Biochemist: The target is a BspA family leucine-rich repeat surface protein from Mycoplasma capricolum: MTIVQKNTKKVPKHLPLKINSLDETFKGLKSEKIENLEKWDTKNIKFLTKTFVDTDNFNQSINSWDVSNVIDMTKAFAGAKKFNIKFKFLRYIKG

The starting nanobody, numbered sequentially rather than by an antibody scheme, is: QVQLQESGGGLVMTGGSLRLSCAVSGRPFNIFNYAWFRQAPGKEREFVSGMNVAADSTYSADSVKDRFTISRDKTKNTVYLQMNSLKPEDTAVYYCAAETTFSTGPITNPKDYNYWGQGTQVTVSS

Structure prediction before any mutation:
């Protein structure tokens, strides 16, 4: 998925089903919150690498996201200057 | 199933060094936060050092922060604990642990960790 503009405050309500990566999508974001972000169906997402890297003000919970198919979340919030929310994603099903 | 296997423990003299390894298999390596815990006889399991994969950060208990360093090698799916300037008080079974909280803060409570290795003994002698 393409990197969004740094002042983005709203995304489409639906994430296209063909998208499997949010690599760097919100890199350098200046907004505190993004409308509709929490509504995205993320079950097809495999990569959250650097998704919110170097954000200035971003501080929004995305605990609604289904990350059960994610295989890499390295640096998803590295350099996120104001991010301080703690949340759990959906967990793997225990065997 | 995720599996964690510790190695590298042993007997070492006071002032010596050891490097512990934790081989991770069964699930993708880059979705977990990792930590080392230790347990001495008659004591509760205590936090040693941890890493937050999303924040790309590490943190350690005050008693070890100048001497122990957690790290990882993504190409080997392995987490390390470098232990320097070892003291008899560091004698314990050391456990590697993993969990998947998406946060930027330290995660130091053993109850927050879902996956554990079998442990490796470190003994520091005078």
């Amino acid at each position: 998925m393409t990197i969004v503009q740094k002042n983005t405050k709203k995304v489409p309500k639906h994430l296209p089903l063909k998208i499997n990566s949010l690599d760097e999508t919100f890199k350098g974001l200046k907004s505190e919150k993004i409308e509709n972000l929490e509504k995205w169906d993320t079950k097809n997402i495999k990569f959250l690498t650097k998704t919110f890297v170097d954000t200035d003000n971003f501080n929004q919970s995305i605990n609604s996201w289904d990350v059960s198919n994610v295989i890499d979340m390295t640096k998803a919030f590295a350099g996120a200057k104001k991010f301080n929310i703690k949340f759990k994603f959906l967990r793997y099903i225990k065997g | 199933q995720v599996q964690l296997q510790e190695s590298g423990g042993g007997l070492v003299m006071t002032g010596g060094s050891l490097r512990l390894s934790c081989a991770v298999s069964g699930r993708p390596f880059n979705i977990f936060n990792y930590a080392w815990f230790r347990q001495a006889p008659g004591k509760e399991r205590e936090f040693v050092s941890g890493m937050n994969v999303a924040a790309d950060s590490t943190y350690s208990a005050d008693s070890v922060k100048d001497r122990f360093t957690i790290s990882r090698d993504k190409t080997k799916n392995t987490v390390y604990l470098q232990m320097n300037s070892l003291k008899p008080e560091d004698t314990a079974v050391y456990y590697c642990a993993a969990e998947t909280t998406f946060s930027t803060g330290p995660i130091t409570n053993p109850k927050d960790y879902n996956y554990w290795g079998q442990g490796t003994q470190v003994t520091v002698s005078s």

Structural biologist: All the structures and shifts in binding here come from computation, not measurement.

Biochemist: What does N30T do in the binder's CDR1?

Structural biologist: N30 rests against the target's D72, hydrogen-bonds to it, and pairs backbone to backbone with M73. With threonine, predicted affinity is far lower. T30 holds no lasting contact with the target, perhaps because a short, branched side chain cannot reproduce asparagine's geometry.

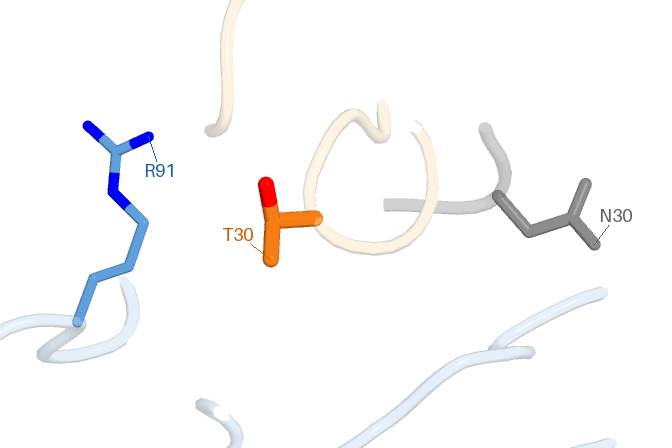
N30T near target R91, with the old binder laid onto the new pose, the old side chain gray, the new one orange and target residues blue. Throughout, dashed lines are the polar contacts of just the one model drawn; the text goes by what most predictions agree on, which may be fewer bonds.

Biochemist: And D56Q, in CDR2?

Structural biologist: D56 lies against the target's K75. The modelled interface deteriorates. Glutamine still meets K75, and binder T100 gains a hydrogen bond to the backbone of target R91. Giving up a negative charge beside lysine, with little extra packing in return, may be the cost.

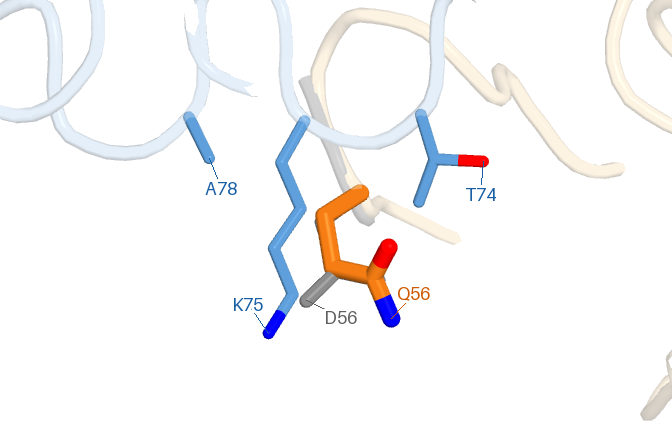
D56Q with target T74, K75 and A78.

Biochemist: What if N30H replaces the asparagine that bonds to target D72 and M73?

Structural biologist: That variant is predicted to bind more weakly. Histidine still touches D72 but makes neither hydrogen bond, which suggests that filling the space is not enough.

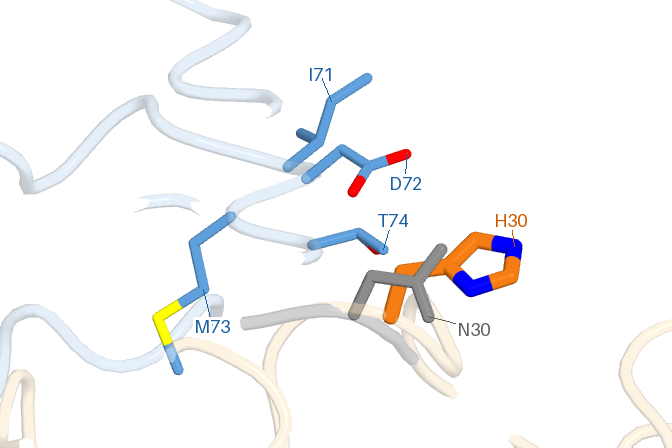
N30H with target I71, D72, M73 and T74.

Biochemist: How about R27N, also in CDR1?

Structural biologist: R27 only grazes the target's S68 and Y92. The modelled interface deteriorates sharply, and the binder can no longer be placed reliably. Such light contacts don't explain so large an effect.

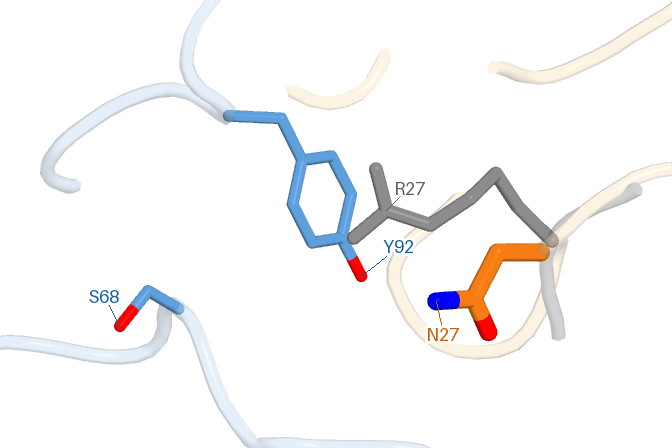
R27N near target S68 and Y92, with the variant laid onto the earlier design's pose.

Biochemist: N30D keeps the shape of the side chain that hydrogen-bonds to target D72. What happens?

Structural biologist: Predicted affinity is lower. The backbone bond to M73 survives, and binder R72 and F102 gain contacts with target T74 and L48, respectively. But aspartate puts a negative charge beside D72, probably trading a hydrogen bond for repulsion.

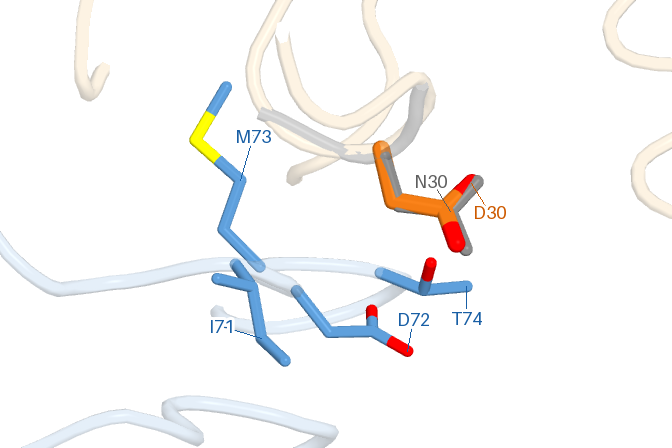
N30D with target I71, D72, M73 and T74.

Biochemist: What about V53A in CDR2?

Structural biologist: V53 sits against the target's M73 and T74 and shares a backbone hydrogen bond with K75. The variant is predicted to bind much more weakly. Alanine keeps that bond and M73 but loses T74. Valine's branched shape may both fill the space and favor an extended backbone.

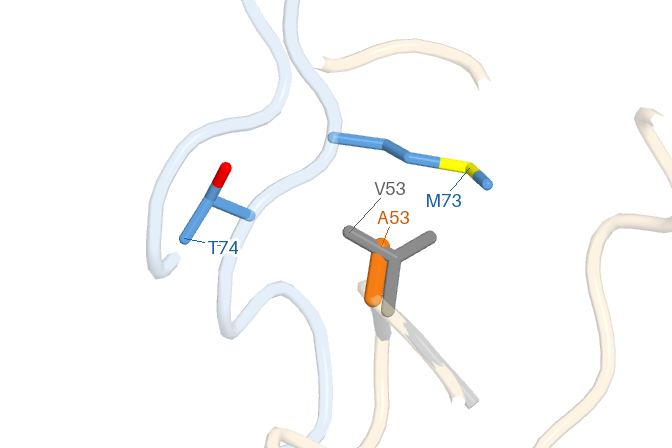
V53A with target M73 and T74.

Biochemist: And A54I, next door?

Structural biologist: A54 makes backbone hydrogen bonds with the target's A76, F77 and A78. The modelled interface improves, making this the best design so far. Isoleucine preserves those bonds and nestles against M73, A76 and F77, likely covering hydrophobic surface that alanine cannot reach.

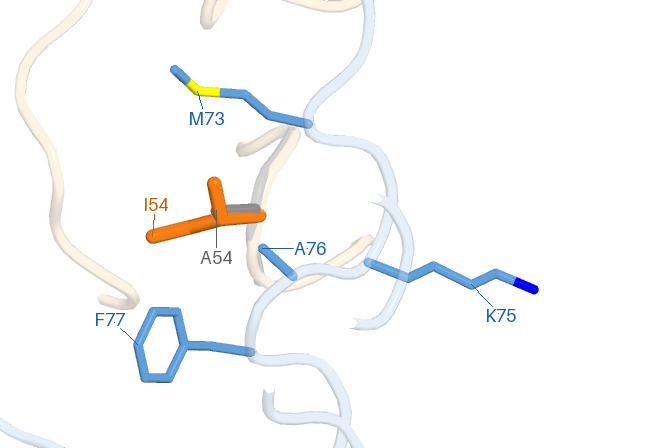
A54I with target M73, K75, A76 and F77.

Biochemist: With I54 carried forward, what does V53P do?

Structural biologist: Here V53's steady contact is its backbone bond to target K75. Predicted affinity is much lower with proline. That bond remains, but the binder loses I54's contact with A76, D56's salt bridge to K75 and R27's bond to the K94 backbone. The rigid ring may distort the neighboring backbone.

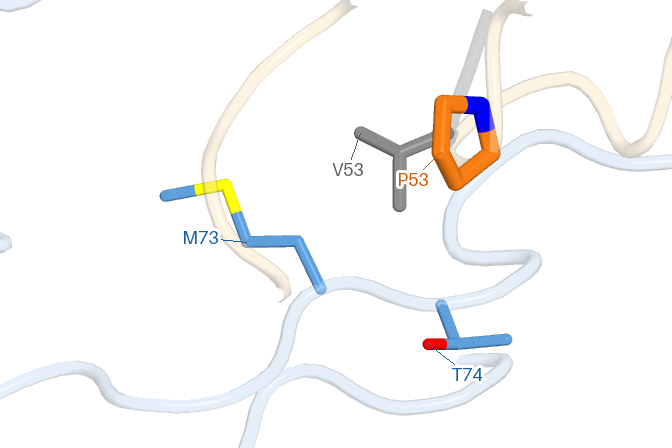
V53P with target M73 and T74.

Biochemist: What about T101D in CDR3?

Structural biologist: T101 brushes the target's K86, F87 and K88. The modelled interface deteriorates badly. Despite the nearby lysines, aspartate finds no stable partner. Binder I31 gains target M73, but F102 loses F77 and R27 loses its bond to K94. An unpaired charge may unsettle the loop.

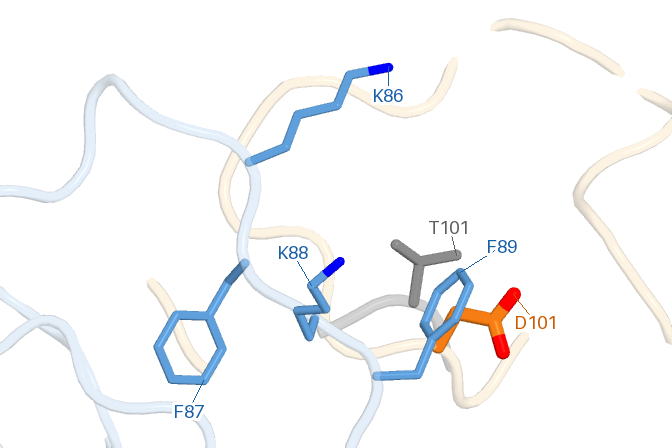
T101D with target K86, F87, K88 and F89.

Biochemist: N30R would put a positive charge where asparagine bonds to target D72 and M73. How does it fare?

Structural biologist: It is predicted to bind far more weakly, and no dependable binding arrangement emerges. Arginine may simply be too long for a site that seems to suit a compact, neutral amide.

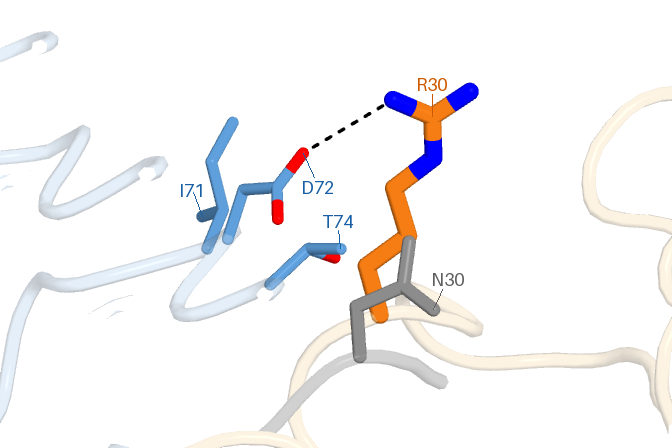
N30R with target I71, D72 and T74.

Biochemist: And D56Y?

Structural biologist: In the best design so far, D56 leans on target K75 and forms a salt bridge with it. Predicted affinity is higher with tyrosine, so Y56 joins I54. The ring lies against both T74 and K75, and binder N30 gains a hydrogen bond to T74. Broad packing apparently repays the lost charge, as glutamine's does not.

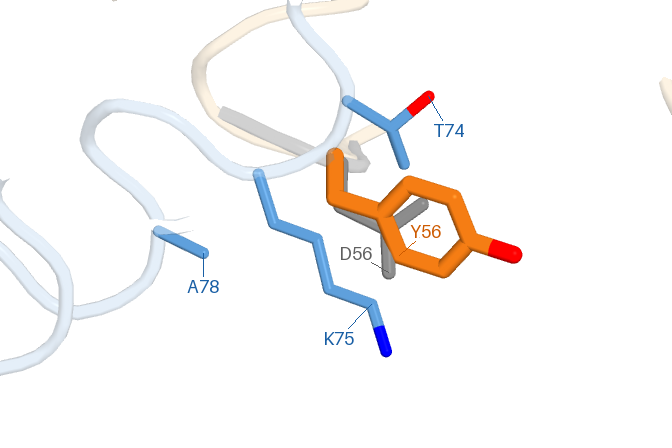
D56Y with target T74, K75 and A78.

Biochemist: What if V53F, Y56D and T104V come together?

Structural biologist: Beforehand, V53 bonds to the backbone of target K75, Y56 covers T74 and K75, and T104 in CDR3 touches F77 and bonds to the F83 backbone. The modelled interface deteriorates greatly. F53 adds contact with M73 and D56 restores the salt bridge, but T74 is released. V104 touches F83 yet lacks the hydroxyl for a hydrogen bond, and CDR1's contacts shift too. Undoing the tyrosine probably contributes, though the changes cannot be separated.

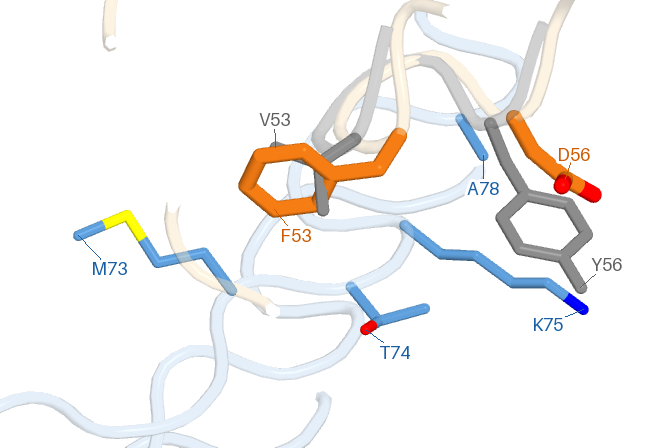
V53F and Y56D with target M73, T74, K75 and A78.

Biochemist: What does I31V alone do in CDR1?

Structural biologist: I31 sits against the target's I71 and I93. Predicted affinity is about the same, so isoleucine stays. Valine keeps both contacts and adds V70, while binder T100 loses target Y92. This hydrophobic patch seems to accept either side chain.

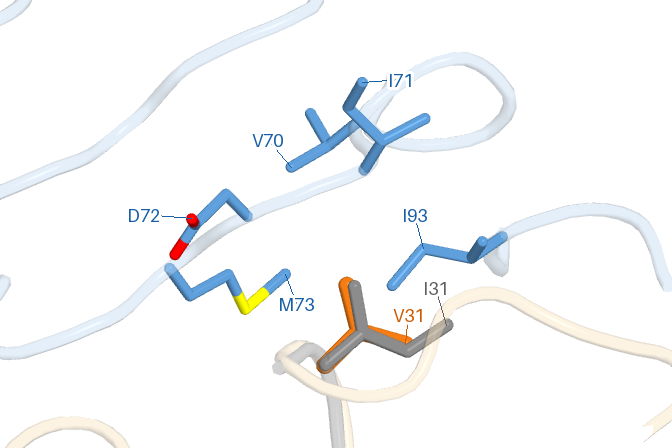
I31V with target V70, I71, D72, M73 and I93.

Biochemist: And T101E?

Structural biologist: T101 now rests on target K86. The variant is predicted to bind more weakly. Glutamate reaches K88 and forms a salt bridge with K86, but binder R27 and N30 lose hydrogen bonds to target I93 and T74. As with aspartate, an acid here may disturb the overall fit more than it helps locally.

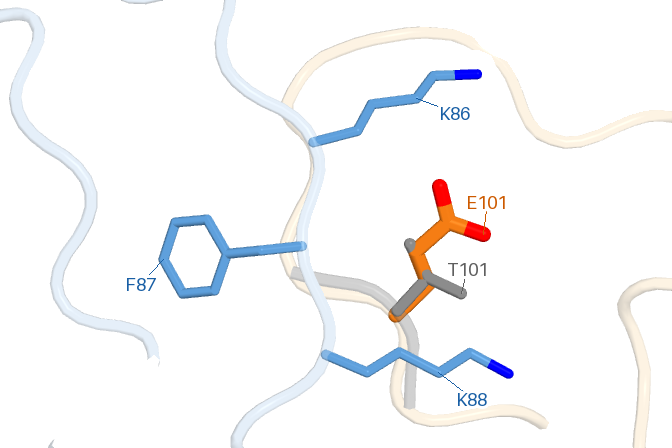
T101E with target K86, F87 and K88.

Biochemist: What about Y56G, removing the ring that covers target T74 and K75?

Structural biologist: The modelled interface deteriorates. Glycine scarcely reaches K75, binder N30 loses its bond to T74, and R27 lets go of target I93 and K94. That supports the idea that the ring provides useful packing.

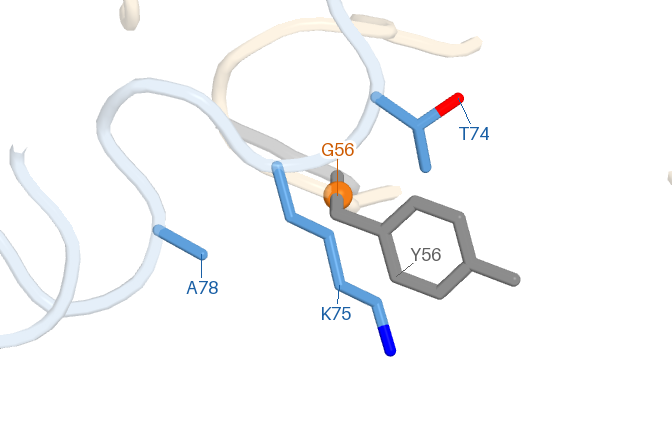
Y56G with target T74, K75 and A78.

Biochemist: How does S103E fare in CDR3?

Structural biologist: S103 lies against the target's K86. Predicted affinity is lower with glutamate. It makes a salt bridge to K86 and binder I54 gains contact with M73, while R27 loses its bond to the I93 backbone. These contacts leave the outcome unclear, though an exposed salt bridge often barely repays the cost of shedding water.

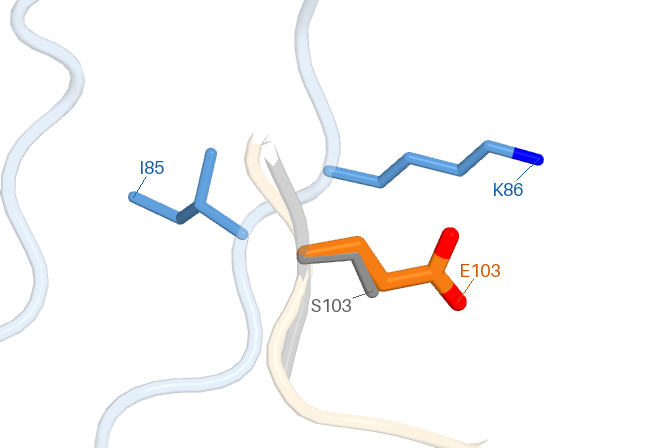
S103E with target I85 and K86.

Biochemist: What about I31V combined with E99S and T100F in CDR3?

Structural biologist: I31 touches target I71 and I93, E99 forms a salt bridge with K88, and T100 meets Y92. The variant is predicted to bind more tightly, and all three changes are carried forward. V31 contacts V70, I71 and M73, S99 has no regular partner, and F100 lies against K88 and Y92. Binder T101 also reaches K88, and D112 gains a salt bridge to K86, although N30 loses its bond to D72 and F102 loses I62 and F77. Since I31V alone makes little difference, the CDR3 pair likely matters, perhaps through the added aromatic surface, but neither change is isolated.

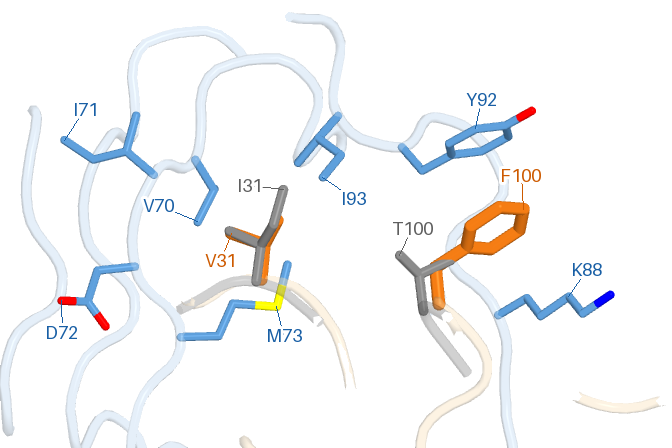
I31V and T100F with target V70, I71, D72, M73, K88, Y92 and I93.

Biochemist: And Y56V, where tyrosine spans target T74 and K75?

Structural biologist: The modelled interface deteriorates. Valine keeps K75 but misses T74, and binder T104 loses target F77. A small hydrophobic group apparently cannot replace the ring's reach.

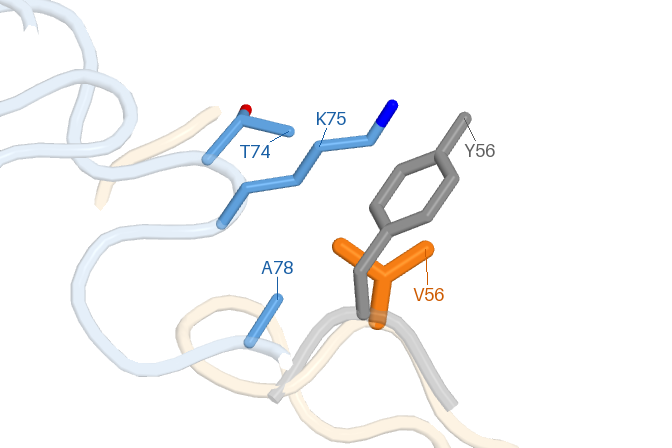
Y56V with target T74, K75 and A78.

Biochemist: Which design is best overall?

Structural biologist: The one carrying I31V, A54I, D56Y, E99S and T100F. It is predicted to bind far more tightly than the starting design, with a confidently modelled interface: QVQLQESGGGLVMTGGSLRLSCAVSGRPFNVFNYAWFRQAPGKEREFVSGMNVIAYSTYSADSVKDRFTISRDKTKNTVYLQMNSLKPEDTAVYYCAASFTFSTGPITNPKDYNYWGQGTQVTVSS

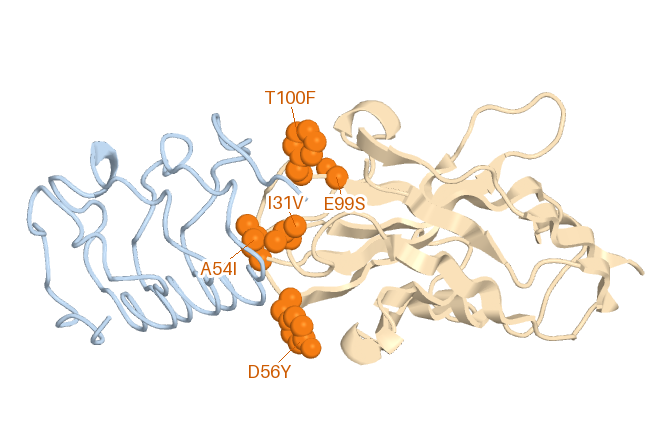
The final complex, with the target pale blue, the binder pale orange and side chains that differ from the start as orange spheres.

Biochemist: So what does this target want from a binder?

Structural biologist: The predictions favor backbone hydrogen bonds surrounded by well-fitted, mostly uncharged side chains. Binder N30 pairs with target M73, V53 with K75, I54 with A76 through A78, and F102 with F87. In CDR1 they favor asparagine at 30, arginine over asparagine at 27, and valine or isoleucine at 31, beside P28 on target I71. In CDR2 they favor valine at 53, a larger hydrophobic side chain such as isoleucine at 54, and tyrosine at 56 across target T74 and K75.

In CDR3, the favored design sets F100 against target K88 and Y92, and F102 against M73, F87 and F89. It keeps small polar residues at 99, 101, 103 and 104, with T104 bonding to the F83 backbone. The predictions argue against replacing N30, putting alanine or proline at 53, or shrinking Y56. And although binder D112 pairs with target K86, they disfavor acids at 101 or 103, even when a salt bridge to that lysine forms.